The starting design is a helical minibinder of 89 residues, set against an AtuA-like ferredoxin-fold domain-containing protein.

Target sequence: MGIPVHELAHARAGDKGDTSNIGVFGYDDDSYQILKKELTATHVENELEEIVEGSVTRYDLPQLNGFNFVLEGALAGGVTTSARIDTHGKSLSYALLDIEVDHSYDC

Starting binder sequence: PIEEIRKEIIELLERLKPLLKEAGYTEGARLVEEAIELFKRGELKKAFHKVFDVKDRYGEESLYELFDEIFDKFIELAEKLQEEEEANQ

Co-folded model of the target and the binder:
């Protein structure tokens, strides 16, 4: 049973060229540890496969309880007819915040 | 470049404080002062998240660009510190 990232973290978006950078910063140490374990680059890549054509790389920023996710090929063909995600760049941060992660002690 | 980034963060936070006071957010300005003290003590994580709290509570549209500059500099600092740690392996 999962919980959405926005219950554990803030996010902010930035872009450089055709790459998107999304910062994700856990609210506290416990949230950071859950995200470190569960919000892997592979998990993000799988959850956002409909809008990210390239790879996802996660850079850990433990000094801020957070991460920088670099998404290559985002926005290039990310329109889908059924997605709740809009085509503007900041929609990627909203999409990331809706990804569900497993709560390690969740029954 | 790390020392320059540290100086820039302090300068940006010192600019934010009076702007919050001018907007009537005296508690916001006090929290920014606390963030500066935490930052100077090396409590980078606590300072960063306190600034997020200030934006969540007192962030008016006229201040968004300054907040974004501050967050970008904190992230830049964290990236440089992480690079330095990896270079020492």
């Amino acid at each position: 049973m999962g919980i959405p990232v926005h219950e554990l973290a803030h996010a902010r978006a930035g872009d450089k060229g055709d790459t998107s950078n999304i910062g994700v910063f856990g609210y506290d140490d416990d949230s950071y540890q859950i995200l470190k374990k569960e919000l892997t680059a592979t998990h993000v890549e799988n959850e956002l496969e409909e809008i990210v054509e390239g790879s996802v790389t996660r850079y850990d920023l433990p000094q801020l309880n957070g991460f920088n996710f670099v998404l290559e090929g985002a926005l290039a063909g990310g329109v889908t007819t059924s997605a709740r995600i809009d085509t503007h760049g900041k929609s990627l941060s909203y999409a990331l915040l809706d990804i569900e992660v497993d709560h390690s002690y969740d029954c | 470049p790390i020392e320059e980034i540290r100086k820039e963060i302090i300068e940006l936070l010192e600019r934010l404080k009076p702007l919050l006071k001018e907007a009537g957010y005296t508690e916001g300005a006090r929290l920014v002062e606390e963030a500066i003290e935490l930052f100077k003590r090396g409590e980078l994580k606590k300072a960063f998240h306190k600034v997020f709290d200030v934006k969540d509570r007192y962030g008016e549209e006229s201040l968004y660009e300054l907040f974004d500059e501050i967050f970008d500099k904190f992230i830049e600092l964290a990236e440089k510190l992480q690079e330095e740690e990896e270079a020492n392996q």

All structures and binding effects described here are model predictions, and experiments might show something different.

The binder lays its third and fourth helices across the target's strands and an adjoining loop, Pro62 to Asn65. From helix 3, Leu44 and Phe48 rest on target Leu64, while Phe48, His49 and Phe52 gather around target Phe25. Phe52 also reaches target His10, and His49 hydrogen-bonds to the backbone of target Leu64. Binder Lys45 lies along target Gln63 and Asn65, hydrogen-bonds to the latter and forms a salt bridge with target Asp29.

On helix 4, Asp68 and Asp72 form salt bridges with target Arg12, and Phe71 packs against it. Further along, binder Ile75 meets target Phe25, Ala78 meets target Leu61 and Leu64, and Leu81 and Gln82 sit against the loop. This design is the first reference. Each variant is made from the current reference and replaces it only if predicted to bind better.

The first variant combines L44D and Q82E, and is expected to reduce affinity. Binder Leu44 had rested on target Leu64, and Gln82 had packed on target Pro62 and hydrogen-bonded to Gln63. Neither new acid keeps a steady contact. A carboxylate is a poor partner for leucine, but either swap could contribute to the loss.

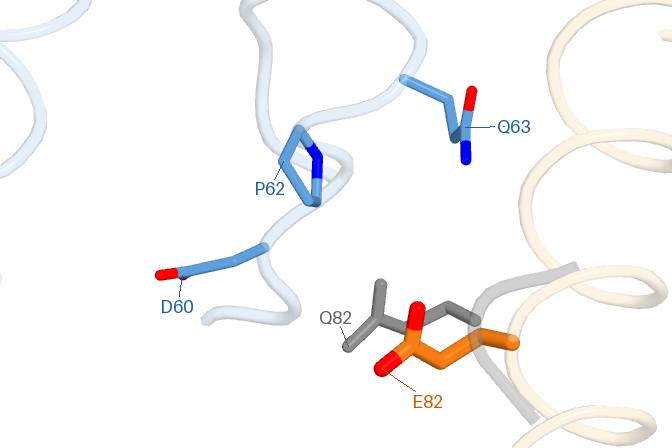
Q82E near target Asp60, Pro62 and Gln63, with the old side chain in gray, the new one in orange and target residues in blue. These views use one predicted model apiece and draw its polar contacts as dashes; only those that persist from model to model count as bonds in the text.

With F74R, on helix 4, predicted affinity falls. Binder Phe74 only grazed target Leu64, whereas the arginine hydrogen-bonds to target His10 and packs on Phe25. The binder shifts, however, and its Phe48 and His49 both lose their packing on target Phe25. The contacts gained apparently do not repay that disturbance.

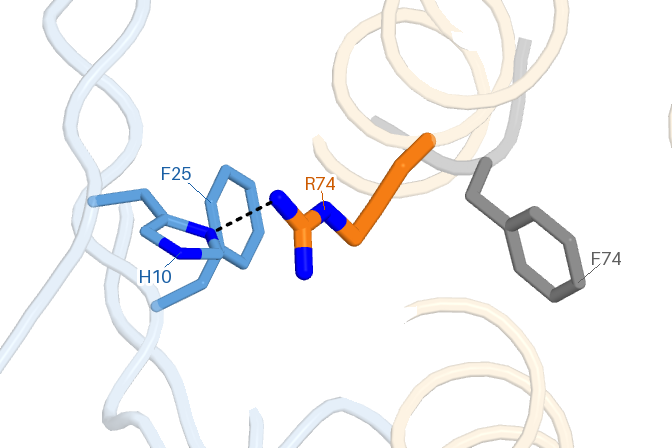
F74R beside target His10 and Phe25, with the old binder laid onto the new pose.

Pairing K45H with Q82E should leave affinity about the same. Binder His45 gives up the lysine's salt bridge to target Asp29, but packs on target Leu64 and Asn65 and makes a backbone-to-backbone hydrogen bond with Gln63. Binder Glu82 still lies against target Pro62. Since Q82E is tolerated here, suspicion for the earlier loss leans toward L44D. The reference stays.

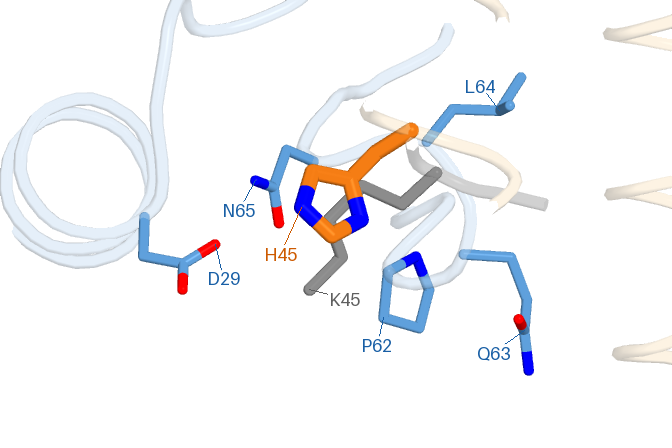
K45H with target Asp29 and the loop from Pro62 to Asn65.

D68Q makes no appreciable difference to expected affinity. The binder's neutral glutamine loses the salt bridge to target Arg12 and instead hydrogen-bonds to the backbone of target Ala13. Binder Asp72 still pairs with the arginine, which may be why this charge can be spared.

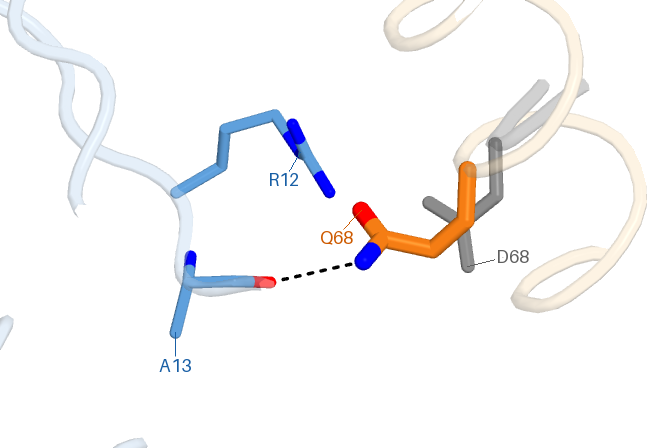
D68Q next to target Arg12 and Ala13.

Together, L44R, H49F and E85A are expected to weaken binding. Binder Arg44 only brushes target Gln63 and no longer packs on Leu64. Binder Phe49 spreads over target His10, Phe25 and Gly26, but its ring cannot make histidine's hydrogen bond. Ala85 drops a faint contact with target Gln63. The effects cannot be separated, though this is another loss involving a charge at binder position 44.

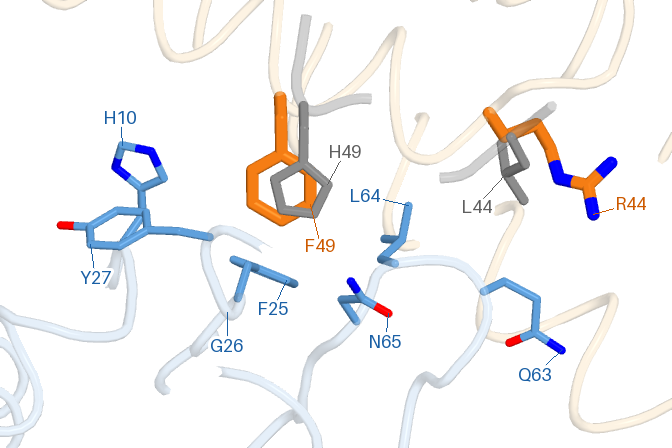
H49F and L44R with target His10, Phe25 to Tyr27 and Gln63 to Asn65.

A variant carrying R6S and K45H has much the same predicted affinity as the reference. Binder position 6, on helix 1, has no steady target contact with either side chain. His45 again trades the salt bridge for a place against the target loop. The pose shifts, moving binder His49 from target Phe25 to Tyr27, with no evident net benefit.

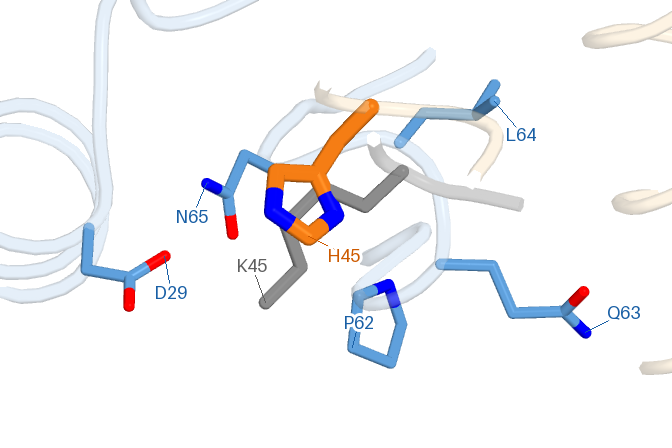
K45H beside target Asp29, Gln63, Leu64 and Asn65.

Combining K45H, Y64W and Q82E is also expected to be neutral. Binder His45 lies against target Leu64 and Asn65, and Glu82 keeps its packing on target Pro62 without glutamine's hydrogen bond. At binder position 64, on helix 4, neither tyrosine nor tryptophan touches the target steadily, so the larger ring adds nothing visible here.

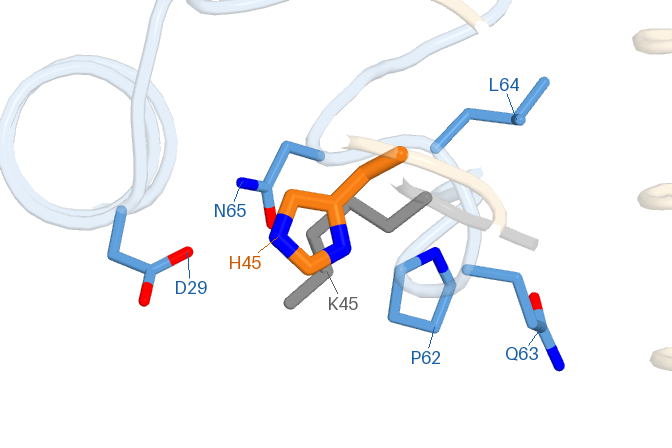
K45H shown with target Asp29 and Pro62 to Asn65.

The swap F48K is expected to reduce affinity. Like the phenylalanine, the lysine packs on target Phe25 and Leu64, and it adds hydrogen bonds to the backbone of target Gly26 and Leu64. Yet the pose shifts, and binder Leu44 and His49 lose their original contacts. Placing a charge between greasy side chains means stripping water from it, a cost those hydrogen bonds probably fail to cover.

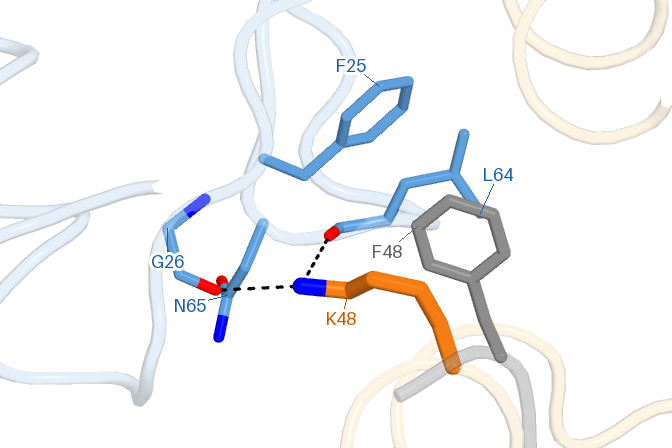
F48K among target Phe25, Gly26, Leu64 and Asn65.

At the same position, F48L is expected to enhance affinity. Leucine keeps the packing on target Phe25 and Leu64 with a smaller, still nonpolar side chain. Binder Leu44 loosens from the loop, while His49 moves its hydrogen bond to the backbone of target Gly26 and gains packing on Tyr27. The reduced bulk may let helix 3 settle more comfortably. This variant becomes the reference.

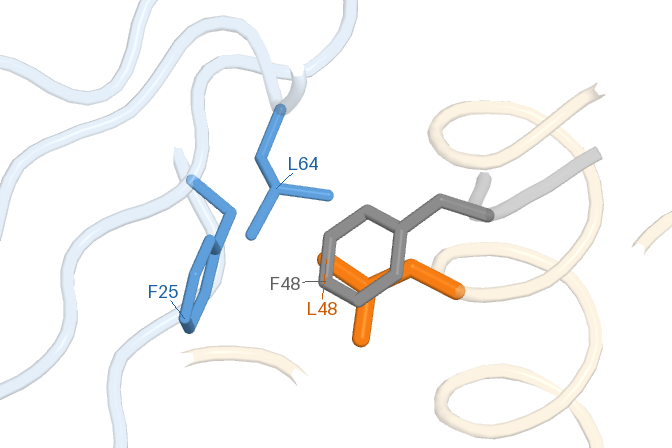
F48L between target Phe25 and Leu64.

L44I leaves predicted affinity essentially unchanged. In the new reference, binder Leu44 only skims target Gln63 and Leu64, and isoleucine packs on both. The closer contact brings no clear reward, suggesting that this position is peripheral.

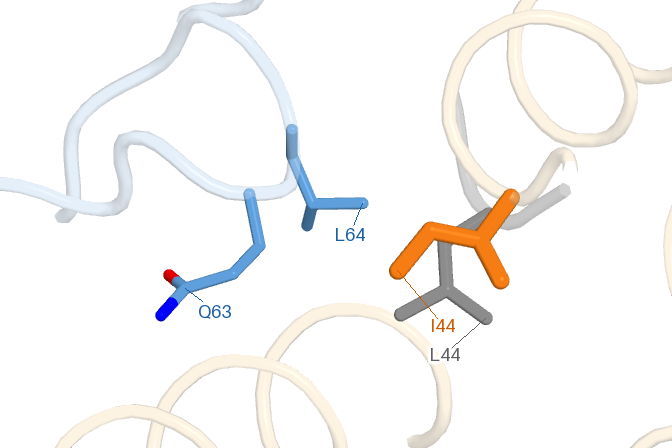
L44I beside target Gln63 and Leu64.

No real change in affinity is expected from E85N. Near the end of helix 4, glutamate and asparagine alike make only glancing contact with target Gln63, so removing the charge alters little at the interface.

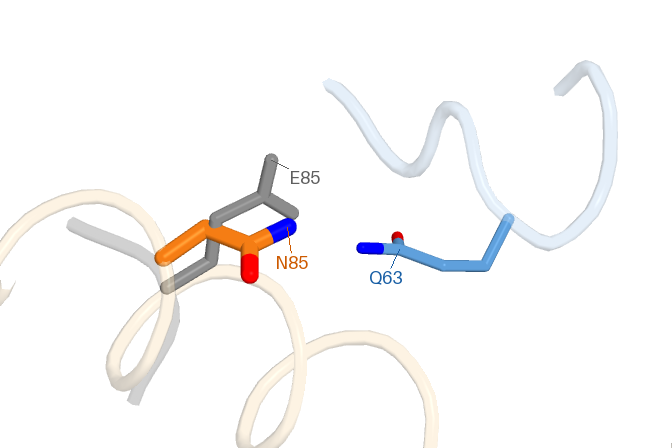
E85N near target Gln63.

For I2V, predicted binding again matches the reference. This helix 1 position has no steady contact with the target before or after the swap. Binder Gln82 loses its packing on target Pro62, at no apparent cost.

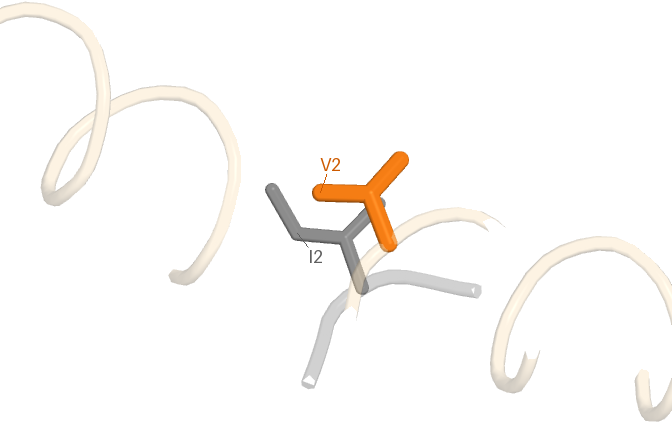
I2V, with no target residue close enough to be drawn.

The pair L44Y and K45H is expected neither to enhance nor to reduce affinity. Binder Tyr44, despite its size, touches target Gln63 and Leu64 as lightly as leucine did. His45 keeps the lysine's packing on target Leu64 and Asn65 and makes its backbone hydrogen bond with Gln63. Position 44 thus seems to accept uncharged side chains of quite different shapes.

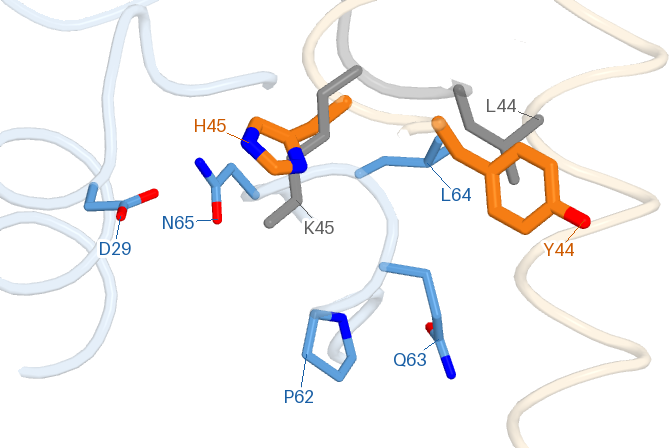
K45H and L44Y along target Pro62 to Asn65, with Asp29 also drawn.

With D72A, expected affinity holds steady. The alanine loses the salt bridge to target Arg12 and scarcely reaches it, while binder Ile75 gains packing on target Leu61. Binder Asp68 remains to pair with the arginine. Taken with D68Q, this suggests that either acid can be spared while the other is present.

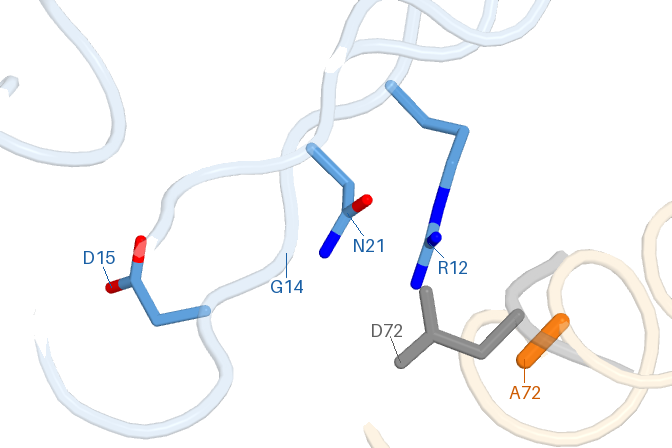
D72A near target Arg12, Gly14, Asp15 and Asn21.

E85Q has little effect on predicted affinity. The binder's glutamine turns a faint touch on target Gln63 into a hydrogen bond. At the edge of an interface, water competes for the same groups, so such a bond may be worth little. The F48L design remains the reference.

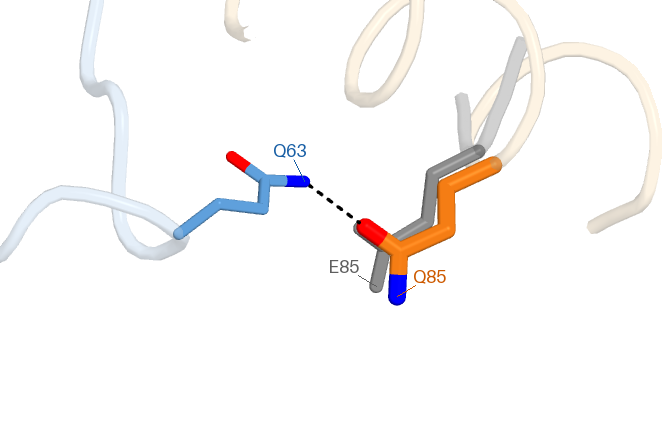
E85Q beside target Gln63.

Affinity is expected to drop with F71R. Binder Phe71 offered target Arg12 an aromatic face, a good partner for its flat, positive guanidinium group. Arginine still packs there and also reaches target Phe25, but it brings like charges together. Binder Lys55 ends up near target Arg12 as well, and the Asp72 salt bridge is lost. Repulsion is the likely cause.

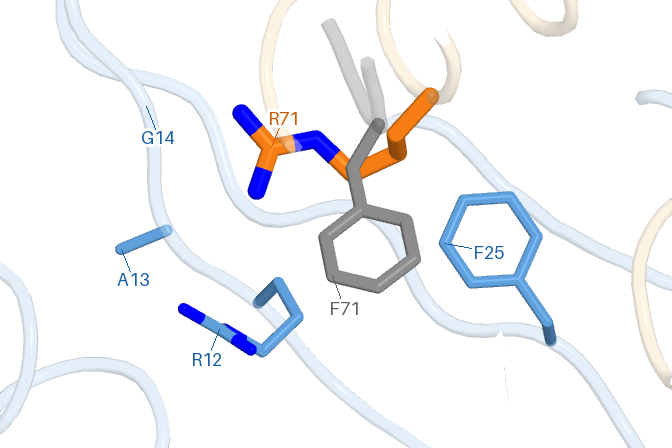
F71R with target Arg12, Ala13, Gly14 and Phe25.

Making Y64W and A78G together is expected to enhance affinity. Binder Trp64 just brushes target His88. Gly78 only grazes target Leu61 and Leu64, where alanine had packed, and binder Glu79 gains packing on Leu61. Glycine usually destabilizes a helix, but removing the methyl group may let helix 4 sit closer here. Y64W was part of a neutral variant earlier, which hints at A78G without isolating it. Both swaps enter the reference.

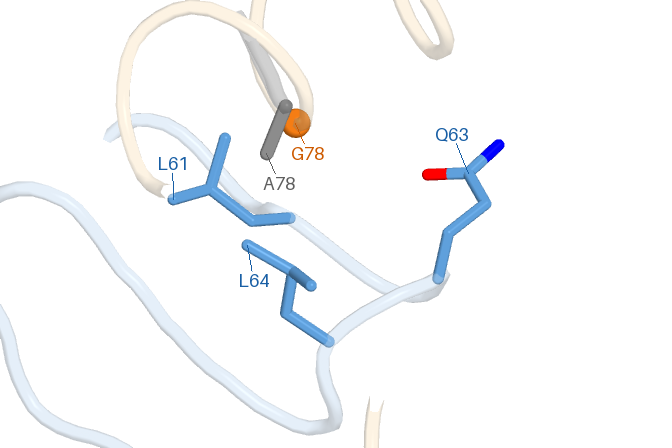
A78G facing target Leu61, Gln63 and Leu64.

The combination of D56E, D68E and I75L lowers expected affinity. Binder Glu56 touches target His10 as faintly as the aspartate did, and Glu68 keeps the salt bridge to target Arg12. Leu75 retains isoleucine's packing on target Phe25 and Asn68 and adds Gly23. Elsewhere, binder His49 comes off target Phe25 and Glu79 pairs with target Lys16. These contacts do not clearly explain the loss, and no single swap can be blamed.

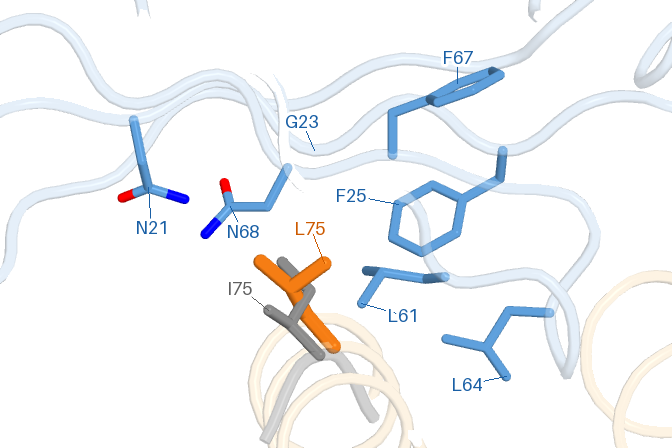
I75L among target Asn21, Gly23, Phe25, Leu61, Leu64, Phe67 and Asn68.

A variant with K45H, H49M and E79A is expected to enhance affinity. Binder His45 gives up the salt bridge to target Asp29, keeps packing on Leu64 and Asn65, and takes over from His49 in hydrogen-bonding to the backbone of target Gly26. The flexible, nonpolar Met49 leaves target Phe25 and lies against His10 and Tyr27. Ala79 loses glutamate's hydrogen bond to target Asn68 and only just reaches Leu61, but it removes a charge beside that leucine. Earlier variants with K45H were neutral, so the gain probably involves one or both of the other swaps. All three are kept.

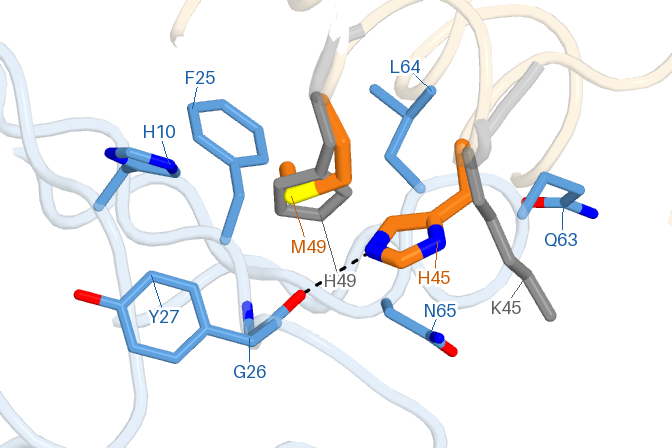
K45H and H49M with target His10, Phe25 to Tyr27 and Gln63 to Asn65.

That variant is the best design overall, carrying K45H, F48L, H49M, Y64W, A78G and E79A. It is predicted to bind far better than the starting design, and its interface is modelled with confidence.

Final binder sequence: PIEEIRKEIIELLERLKPLLKEAGYTEGARLVEEAIELFKRGELHKALMKVFDVKDRYGEESLWELFDEIFDKFIELGAKLQEEEEANQ

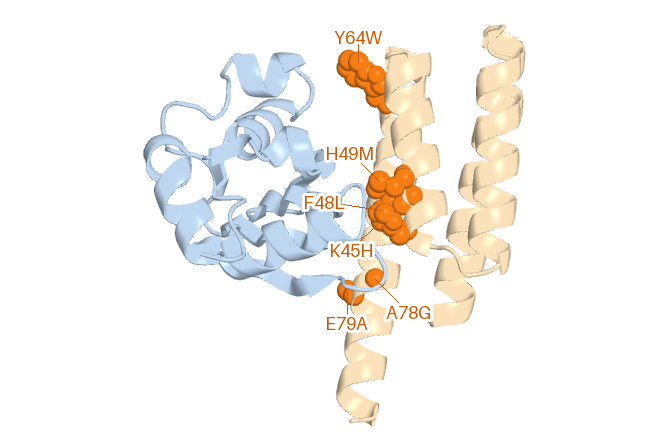
The final complex, with the target in pale blue, the binder in pale orange and the side chains that differ from the start as orange spheres.

For this target, the predictions favor nonpolar cover over its Phe25, Leu61 and Leu64, supplied by binder positions 48, 52 and 75. Position 48 gives the clearest lesson, with leucine preferred to phenylalanine and lysine disfavored. Beside it, the best design uses histidine at 45 to reach the target's Gly26 backbone and methionine at 49 to lie on target His10 and Tyr27. Small residues at 78 and 79 appear to suit the surface around target Leu61. The support for these last four choices comes only from combined swaps.

Target Arg12 is well served in the models by an aromatic ring at binder position 71 and a nearby acid at 68 or 72. Binder Leu81 and Gln82 complete the contact with the target loop, while extra packing at 44 or an extra hydrogen bond at 85 earns little. The predictions argue against positive charge at binder positions 48, 71 and 74 and, less certainly, against charge of either sign at 44. New contacts appear to offer no advantage when they come with a charge in the greasy center or repulsion from the target's arginine.